# Nanobody mutations against a TfoX/Sxy family protein

Target, a TfoX/Sxy family protein from the Terrabacteria group: MAYDELLAKRVQKTLAACGLEFIERKMFGGIAFMLNGNMCCGIIQDELVLRVGRETAREMIQDDHIRTMDFTGRPMHGFVMVEAEALMNNNSLFEWLEPAISFASSLPPK

Starting nanobody (VHH): DVQLQESGGGLVQAGGSLRLSCAASGSDTDIPLMGWWRQAPGKEREFVARITKRGIILLADSVKGRFTISIDSAENTLALQMNRLKPEDTAVYYCFALDDGDYWGQGTQVTVSS

Computed backbone of the complex, before any changes:
């Protein structure tokens, strides 16, 4: 498996506890969680992908454990990746997901 | 450990109002998310409303426009104002908190008579 299934189950449970309905989309190498047709978050290997928008992403990358998402040689603006080490720290998984949930919730349905 | 105590349930006629409260204790920090779920007889527990510590609210479609959720962060007290109640709102209402784990109250019965 190309993504951490235990982390995926934790994300699933946390998103369900928020009262939101997500659709999972498996991708080569990972899994994405879609809210009303918009990507909210995902997992590639053991790292958490968050769509937080450009402004929040610029703030979050000040943390050494968080970097911009770069796929196919191009930066994906508004997306960040959180390293597995940071996910083991004191923050709850919900606190990591919250900026992404907020951003995806603000978008019109697709 | 977070401990949750609900109050305010009861019997009310259709069209009436009730206000549920939930007092949270046992957390040293602000609780990231609190909310309400409900379970009607013979059905699964379903989402009603939640609010985050940043004040971001979500209501289930079935209660939008009738229910309002709020939190007093100074007292860690969650409230659910329920207006224009319908018989289908009859359920046990559970306070819920998402912190370092999932925390649930004991539930309070809301019965809406026709």
């Amino acid at each position: 498996m190309a993504y951490d299934e235990l982390l995926a189950k934790r994300v699933q449970k946390t998103l369900a506890a928020c009262g939101l309905e997500f659709i999972e989309r498996k991708m080569f190498g990972g899994i994405a969680f879609m809210l009303n047709g918009n990507m909210c978050c995902g997992i590639i290997q053991d790292e958490l992908v968050l769509r937080v928008g450009r402004e929040t992403a610029r703030e979050m990358i000040q943390d050494d454990h968080i970097r911009t998402m770069d796929f196919t040689g191009r930066p994906m603006h508004g997306f960040v990746m959180v390293e597995a080490e940071a996910l083991m720290n004191n923050n709850s998984l919900f606190e990591w997901l919250e900026p992404a949930i907020s951003f995806a919730s603000s978008l019109p349905p697709k | 450990d977070v401990q949750l105590q609900e109050s305010g349930g009861g019997l009310v006629q259709a069209g009436g109002s009730l206000r549920l409260s939930c007092a949270a204790s046992g957390s040293d920090t602000d609780i990231p998310l609190m909310g309400w779920w409900r379970q009607a007889p013979g059905k699964e527990r379903e989402f009603v409303a939640r609010i985050t510590k940043r004040g971001i609210i979500l209501l289930a479609d079935s209660v939008k426009g009738r229910f309002t959720i709020s939190i007093d962060s100074a007292e860690n007290t969650l409230a659910l104002q329920m207006n224009r109640l319908k018989p289908e709102d009859t359920a046990v209402y559970y306070c819920f908190a998402l912190d370092d784990g999932d925390y649930w109250g004991q539930g309070t019965q809301v019965t809406v008579s026709s």

The site was mostly helical. One side was formed by the target's Ala17 and Cys18 and the adjoining loop residues Gly19 and Leu20. The other was a helix carrying the aromatic Phe94 and the acidic Glu95 and Glu98. All three nanobody CDRs and part of the framework took part in the interface.

The structures here are models, so every effect on binding is a prediction rather than a measurement. Each mutant was built on the incumbent, the best design up to that point, and compared with it. Residues are numbered sequentially along each chain, not by an antibody scheme.

## CDR2 and the surrounding contacts

Changing the nanobody's Arg54 to Gly had a negative predicted effect. This CDR2 arginine had rested against the target's Glu98, and the mutant could not be placed on the target with confidence. Glycine removes the positive charge beside that acid and loosens the backbone, either of which may have hurt.

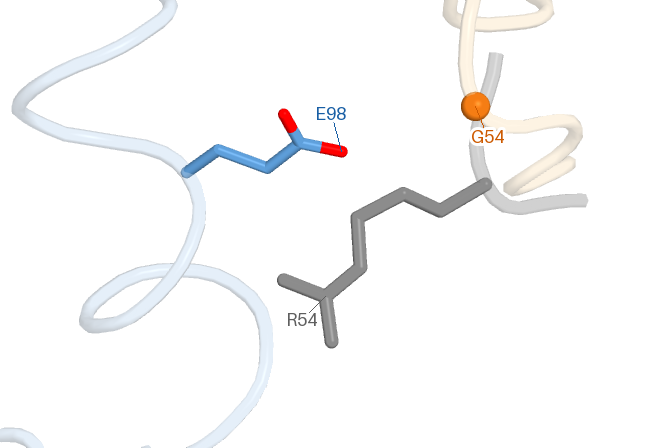
Arg54 to Gly near Glu98, with the old side chain in gray, the new one in orange and target residues in blue. In every panel, a dashed line is a polar contact in that particular model; the discussion ignores those that don't recur across predictions.

The Arg50 to Tyr mutant, also in CDR2, underperformed in silico. Arg50 had hydrogen-bonded to the backbone of the target's Cys18, and with tyrosine no reliable binding mode emerged. Arginine is well suited to reaching exposed carbonyls at a helix end, a geometry that a rigid ring probably could not copy.

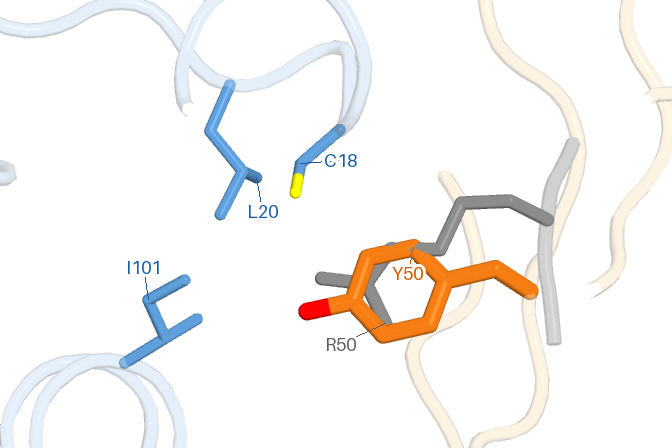
Arg50 to Tyr beside the target's Cys18, Leu20 and Ile101.

A mutant combining Leu33 to Val, Arg50 to Gly and Ile56 to Met also underperformed in silico. Leu33 in CDR1 had packed against the target's Cys18 and Phe94, whereas Ile56 in CDR2 had no consistent partner. The new complex was uncertain. Shortening Leu33 and removing the side chain that bonded to Cys18 were both plausible causes, but the mutations could not be judged separately.

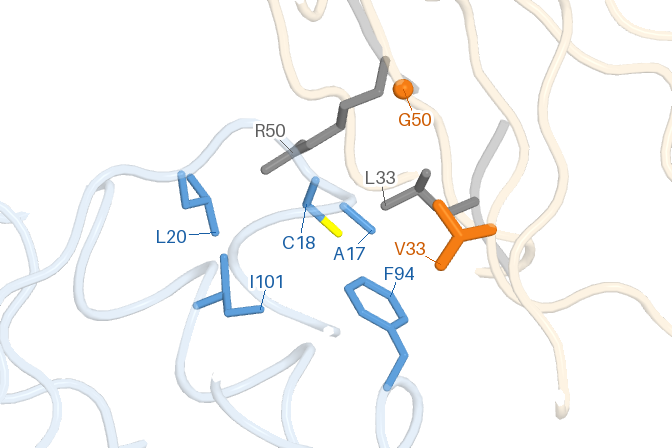
Leu33 to Val and Arg50 to Gly, with the target's Ala17, Cys18, Leu20, Phe94 and Ile101.

For Phe96 to Val in the nanobody's CDR3, the predicted effect was negative. The phenyl ring had covered the target's Ala17, and the valine mutant had no dependable pose. Alanine offers only a methyl group, so the binder probably had to supply the bulk to close this contact.

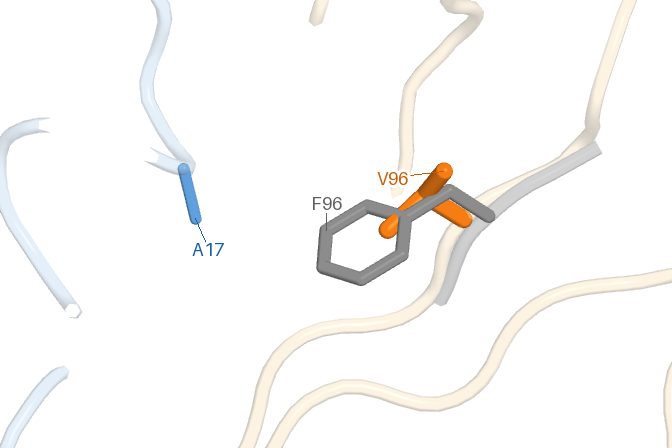
Phe96 to Val opposite the target's Ala17.

Leu58 to Pro in CDR2 underperformed the incumbent in silico. The leucine had lain against the target's Gly19 and Leu20, and the model gave no clear placement after the change. Proline has less reach and lacks a backbone NH, so it may have distorted the nanobody's strand as well as thinning the packing.

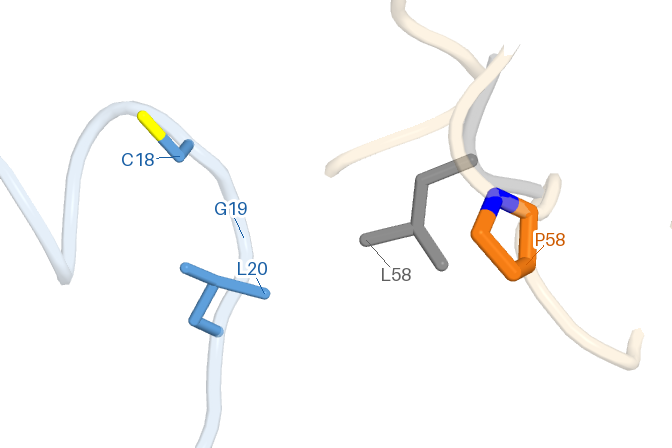
Leu58 to Pro near the target's Cys18, Gly19 and Leu20.

Pro32 to Phe in CDR1 had a negative predicted effect too. The compact proline had sat against the target's Phe94 and Glu95, while the mutant's position remained unresolved. A large ring may have been too much for a spot so close to the helix.

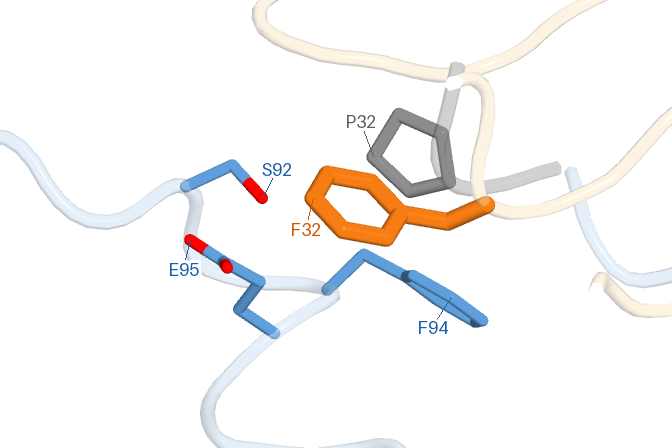
Pro32 to Phe beside the target's Ser92, Phe94 and Glu95.

With Arg50 to Phe, the nanobody again underperformed in silico, and no convincing complex was found. A phenylalanine side chain cannot donate a hydrogen bond to the target's Cys18 backbone. Together with the tyrosine result, this suggested that aromatic bulk was no substitute for arginine's long polar reach.

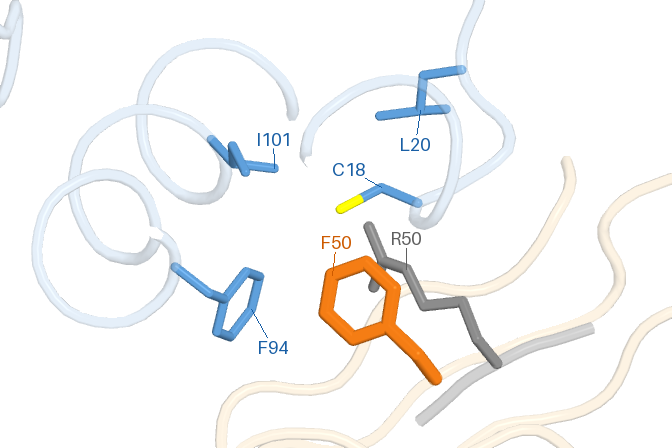
Arg50 to Phe among the target's Cys18, Leu20, Phe94 and Ile101.

## The helix carrying Phe94

The Thr52 to Ser mutant in CDR2 outperformed the starting design in silico and became the incumbent. Like threonine, serine packed on the target's Phe94, but it also hydrogen-bonded to Glu98. Losing the methyl group may have freed the hydroxyl to turn toward the acid. Elsewhere, the nanobody's Leu98 gained a contact with the target's Thr14, while Leu33 lost Cys18 and Leu58 lost Gly19.

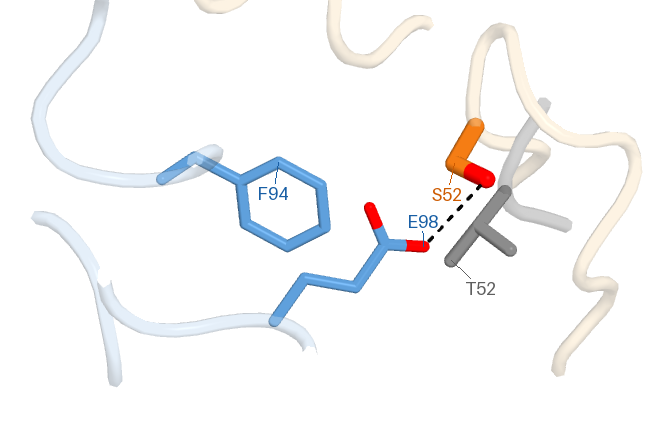
Thr52 to Ser next to the target's Phe94 and Glu98.

Leu33 to Ile in CDR1 had a strongly negative predicted effect. Leu33 had still been packing on the target's Phe94, and its isomer yielded no trustworthy pose. Because the two are similar in size and hydrophobicity, shape was the likely issue: isoleucine branches right next to the backbone.

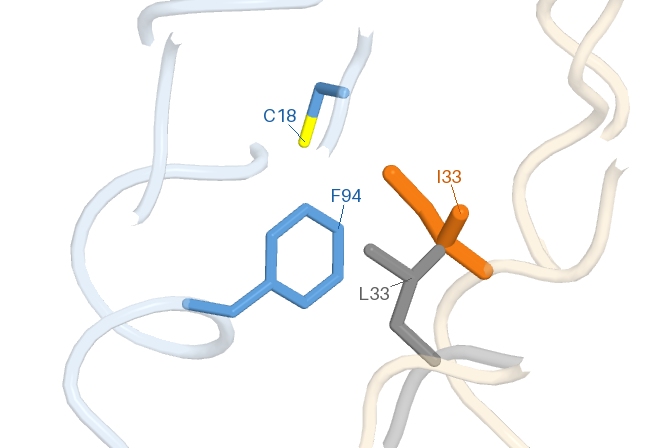
Leu33 to Ile facing the target's Cys18 and Phe94.

The same swap in CDR3, Leu98 to Ile, underperformed in silico. The leucine had spanned the target's Thr14 and Phe94, and the mutant could not be docked with confidence. The altered branching may have fitted poorly with the surrounding loops as they stood in this incumbent.

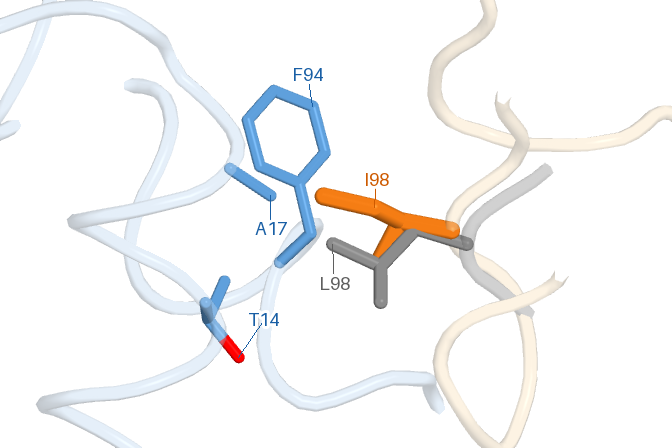
Leu98 to Ile near the target's Thr14, Ala17 and Phe94.

Replacing the nanobody's Lys53 with Asn gave a negative predicted effect. This CDR2 lysine had formed a salt bridge with the target's Glu95, and without it the binding mode was uncertain. Asparagine is shorter and neutral, so it probably complemented the acidic helix less well.

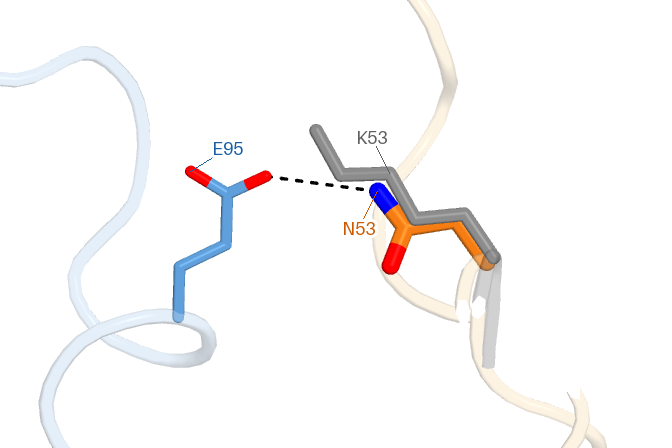
Lys53 to Asn opposite the target's Glu95.

## The rim at CDR3 and CDR1

Asp99 to Ala in CDR3 outperformed the incumbent in silico and was carried forward alongside Ser52. Both aspartate and alanine only grazed the target's Ser92, so local contacts did not explain the gain. The framework's Trp37 picked up the target's Gly19, and the nanobody's Leu98 lost Thr14. Shedding a negative charge near an acidic surface may have helped.

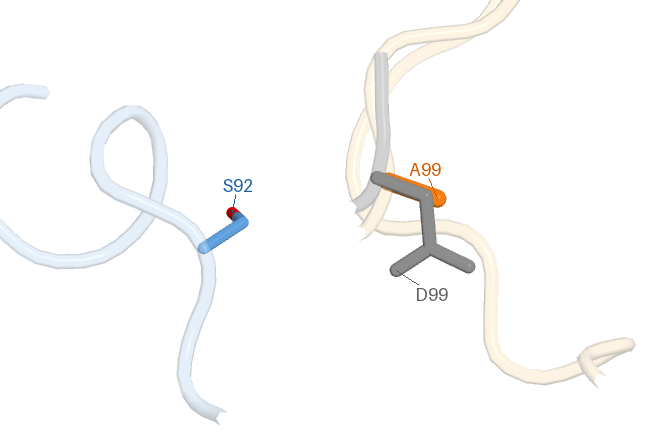
Asp99 to Ala near the target's Ser92.

Pro32 to Ala left the prediction essentially unchanged and was not kept. In this incumbent the CDR1 proline lay on the target's Glu95, whereas alanine lay on Phe94. The nanobody's Ile56 gained the target's Glu98 and Leu58 gained Leu20, but Trp37 lost Gly19, Phe47 lost Cys18 and Leu98 lost Ala17. The nanobody's Asp30 also came close to the like-charged Glu95. A small residue was evidently tolerated, with gains and losses perhaps cancelling.

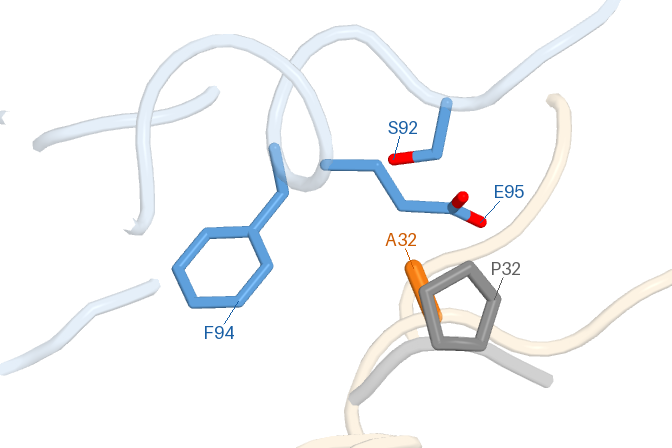
Pro32 to Ala beside the target's Ser92, Phe94 and Glu95.

The Asp102 to Asn mutant in CDR3 performed about as well as the incumbent in silico, and the aspartate stayed. It had only brushed the target's Lys13. Asparagine lightly touched both Lys13 and Ala17, while the nanobody's Trp37 lost Gly19. The charge at this peripheral position seemed to matter little.

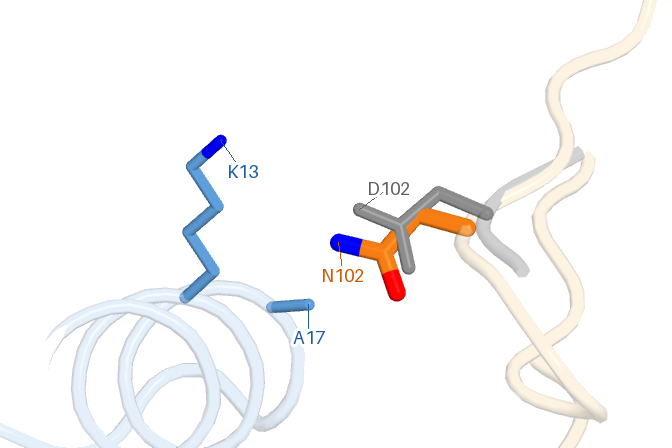
Asp102 to Asn near the target's Lys13 and Ala17.

## The hydrophobic centre and its borders

Leu33 to Lys in CDR1 underperformed by a wide margin in silico. The leucine had packed against the target's Phe94, and no credible pose was obtained with lysine. Burying a charge in this nonpolar spot would be costly. Given the isoleucine result, the position appeared to need both leucine's hydrophobicity and its shape.

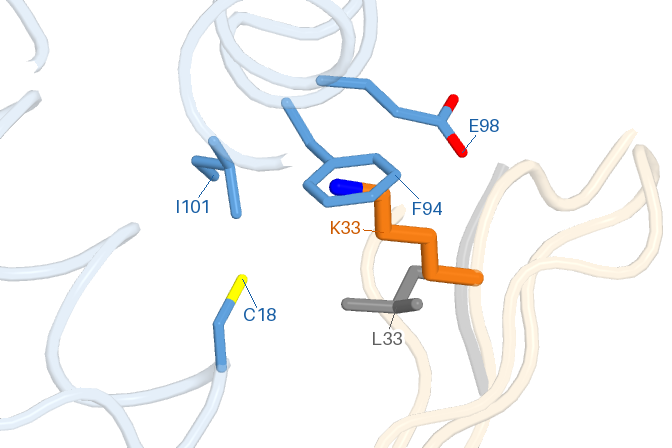
Leu33 to Lys, laid onto the earlier design's pose, with the target's Cys18, Phe94, Glu98 and Ile101.

Together, Arg50 to Lys, Leu98 to Ser and Ala99 to Ser had a large negative predicted effect. In the incumbent, Arg50 both packed on the target's Cys18 and bonded to its backbone, Leu98 lay across Ala17 and Phe94, and Ala99 skimmed Ser92. The mutant had no settled placement. Lysine lacks arginine's broad hydrogen-bonding head, and serine cannot fill leucine's space, but no single mutation could be blamed.

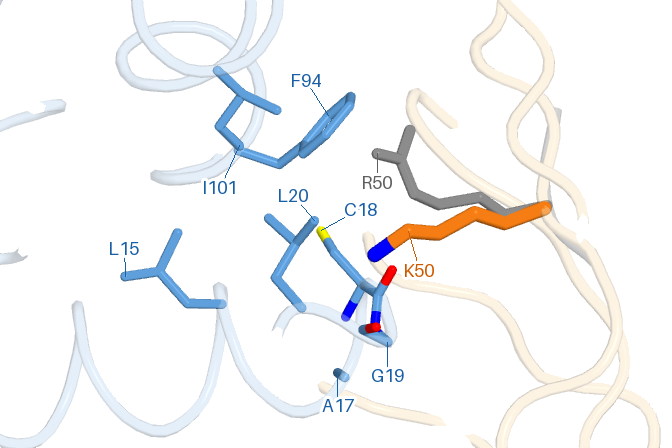
Arg50 to Lys, laid onto the earlier design's pose, with target residues including Cys18, Leu20 and Phe94.

Another combination at those positions, Arg50 to Gly, Leu98 to Arg and Ala99 to Gly, greatly underperformed in silico. It removed the side chain bonded to the target's Cys18 and put a charge where leucine had met Ala17 and Phe94. The glycines may also have loosened the binder. The complex was poorly defined, and these possible causes could not be separated.

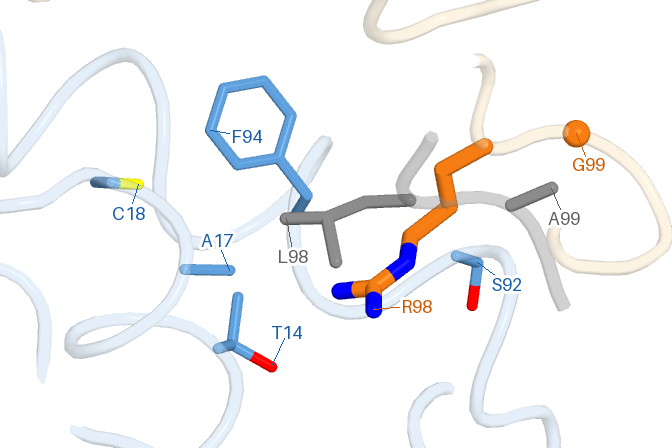
Leu98 to Arg and Ala99 to Gly, with the target's Thr14, Ala17, Cys18, Ser92 and Phe94.

The mutant combining Asp30 to Asn, Pro32 to Ala and Leu98 to Ile outperformed the incumbent by a wide margin in silico and replaced it. In CDR1, Asp30 had lacked a steady partner, whereas Asn30 made a backbone hydrogen bond with the target's Asn91. Ala32 packed on Asn91 and Phe94 as well as proline's former partner, Glu95. In CDR3, Ile98 kept Phe94 and exchanged Ala17 for Asn90.

The nanobody's Ala99 and Asp100 also formed backbone-to-backbone hydrogen bonds with the target's Asn91 and Asn90, respectively. Ile56 gained Glu98, and Trp37 lost Gly19. Alone, Ala32 had been neutral and Ile98 unfavourable, the latter before Ala99 was present. Asn30 may have relieved the repulsion from Glu95 seen with Ala32, but it was never tested separately, so the gain belonged to the combination.

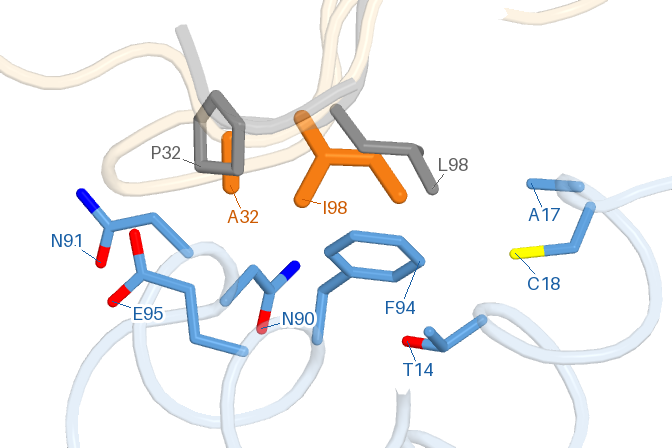
Leu98 to Ile and Pro32 to Ala, with target residues including Asn90, Asn91, Phe94 and Glu95.

## The resulting complex

The best design overall: DVQLQESGGGLVQAGGSLRLSCAASGSDTNIALMGWWRQAPGKEREFVARISKRGIILLADSVKGRFTISIDSAENTLALQMNRLKPEDTAVYYCFAIADGDYWGQGTQVTVSS

It carried Asp30 to Asn, Pro32 to Ala, Thr52 to Ser, Leu98 to Ile and Asp99 to Ala. It far outperformed the starting nanobody in silico, and its interface was modelled with confidence.

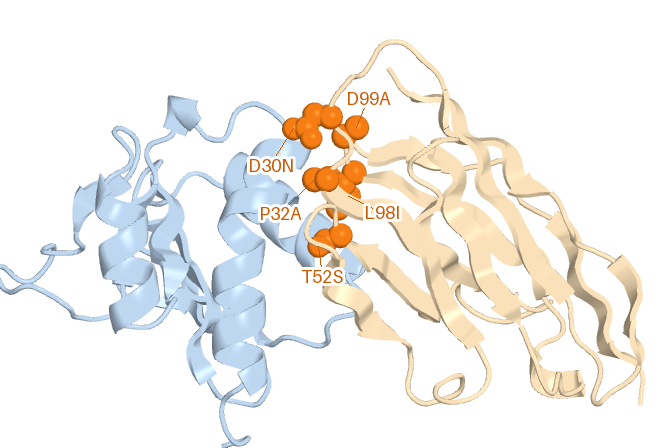
The whole final complex, with the target in pale blue, the nanobody in pale orange and side chains that differ from the start as orange spheres.

## What the target wanted from a binder

The predictions favoured close, well-shaped packing on the target's Phe94, supplied by the nanobody's Ala32, Leu33, Ser52 and Ile98. Position 33 did best with leucine, position 32 with a compact residue, and position 98 with an aliphatic one whose preferred shape depended on its neighbours. Around the target's Ala17 to Gly19, they favoured arginine at 50 for the Cys18 backbone and a large ring at 96, supported by the framework's Trp37 and Phe47.

The target's acidic Glu95 and Glu98 suited hydrogen-bond donors and positive charges. Ser52 bonded to Glu98 and Arg54 formed a salt bridge with it. Lys53 was preferred to asparagine, although its bridge to Glu95 was not among the final contacts. At the target's Asn90 and Asn91, the best model relied largely on backbone hydrogen bonds from positions 30, 99 and 100, joined by a bond from Asp102 to Asn90.

The predictions argued against aromatic rings at 32 or 50, isoleucine or lysine at 33, glycine at 54, proline at 58, valine at 96 and aspartate at 99. They also cautioned against discarding a mutation on its solo result, since Ala32 and Ile98 both appeared in the best combination.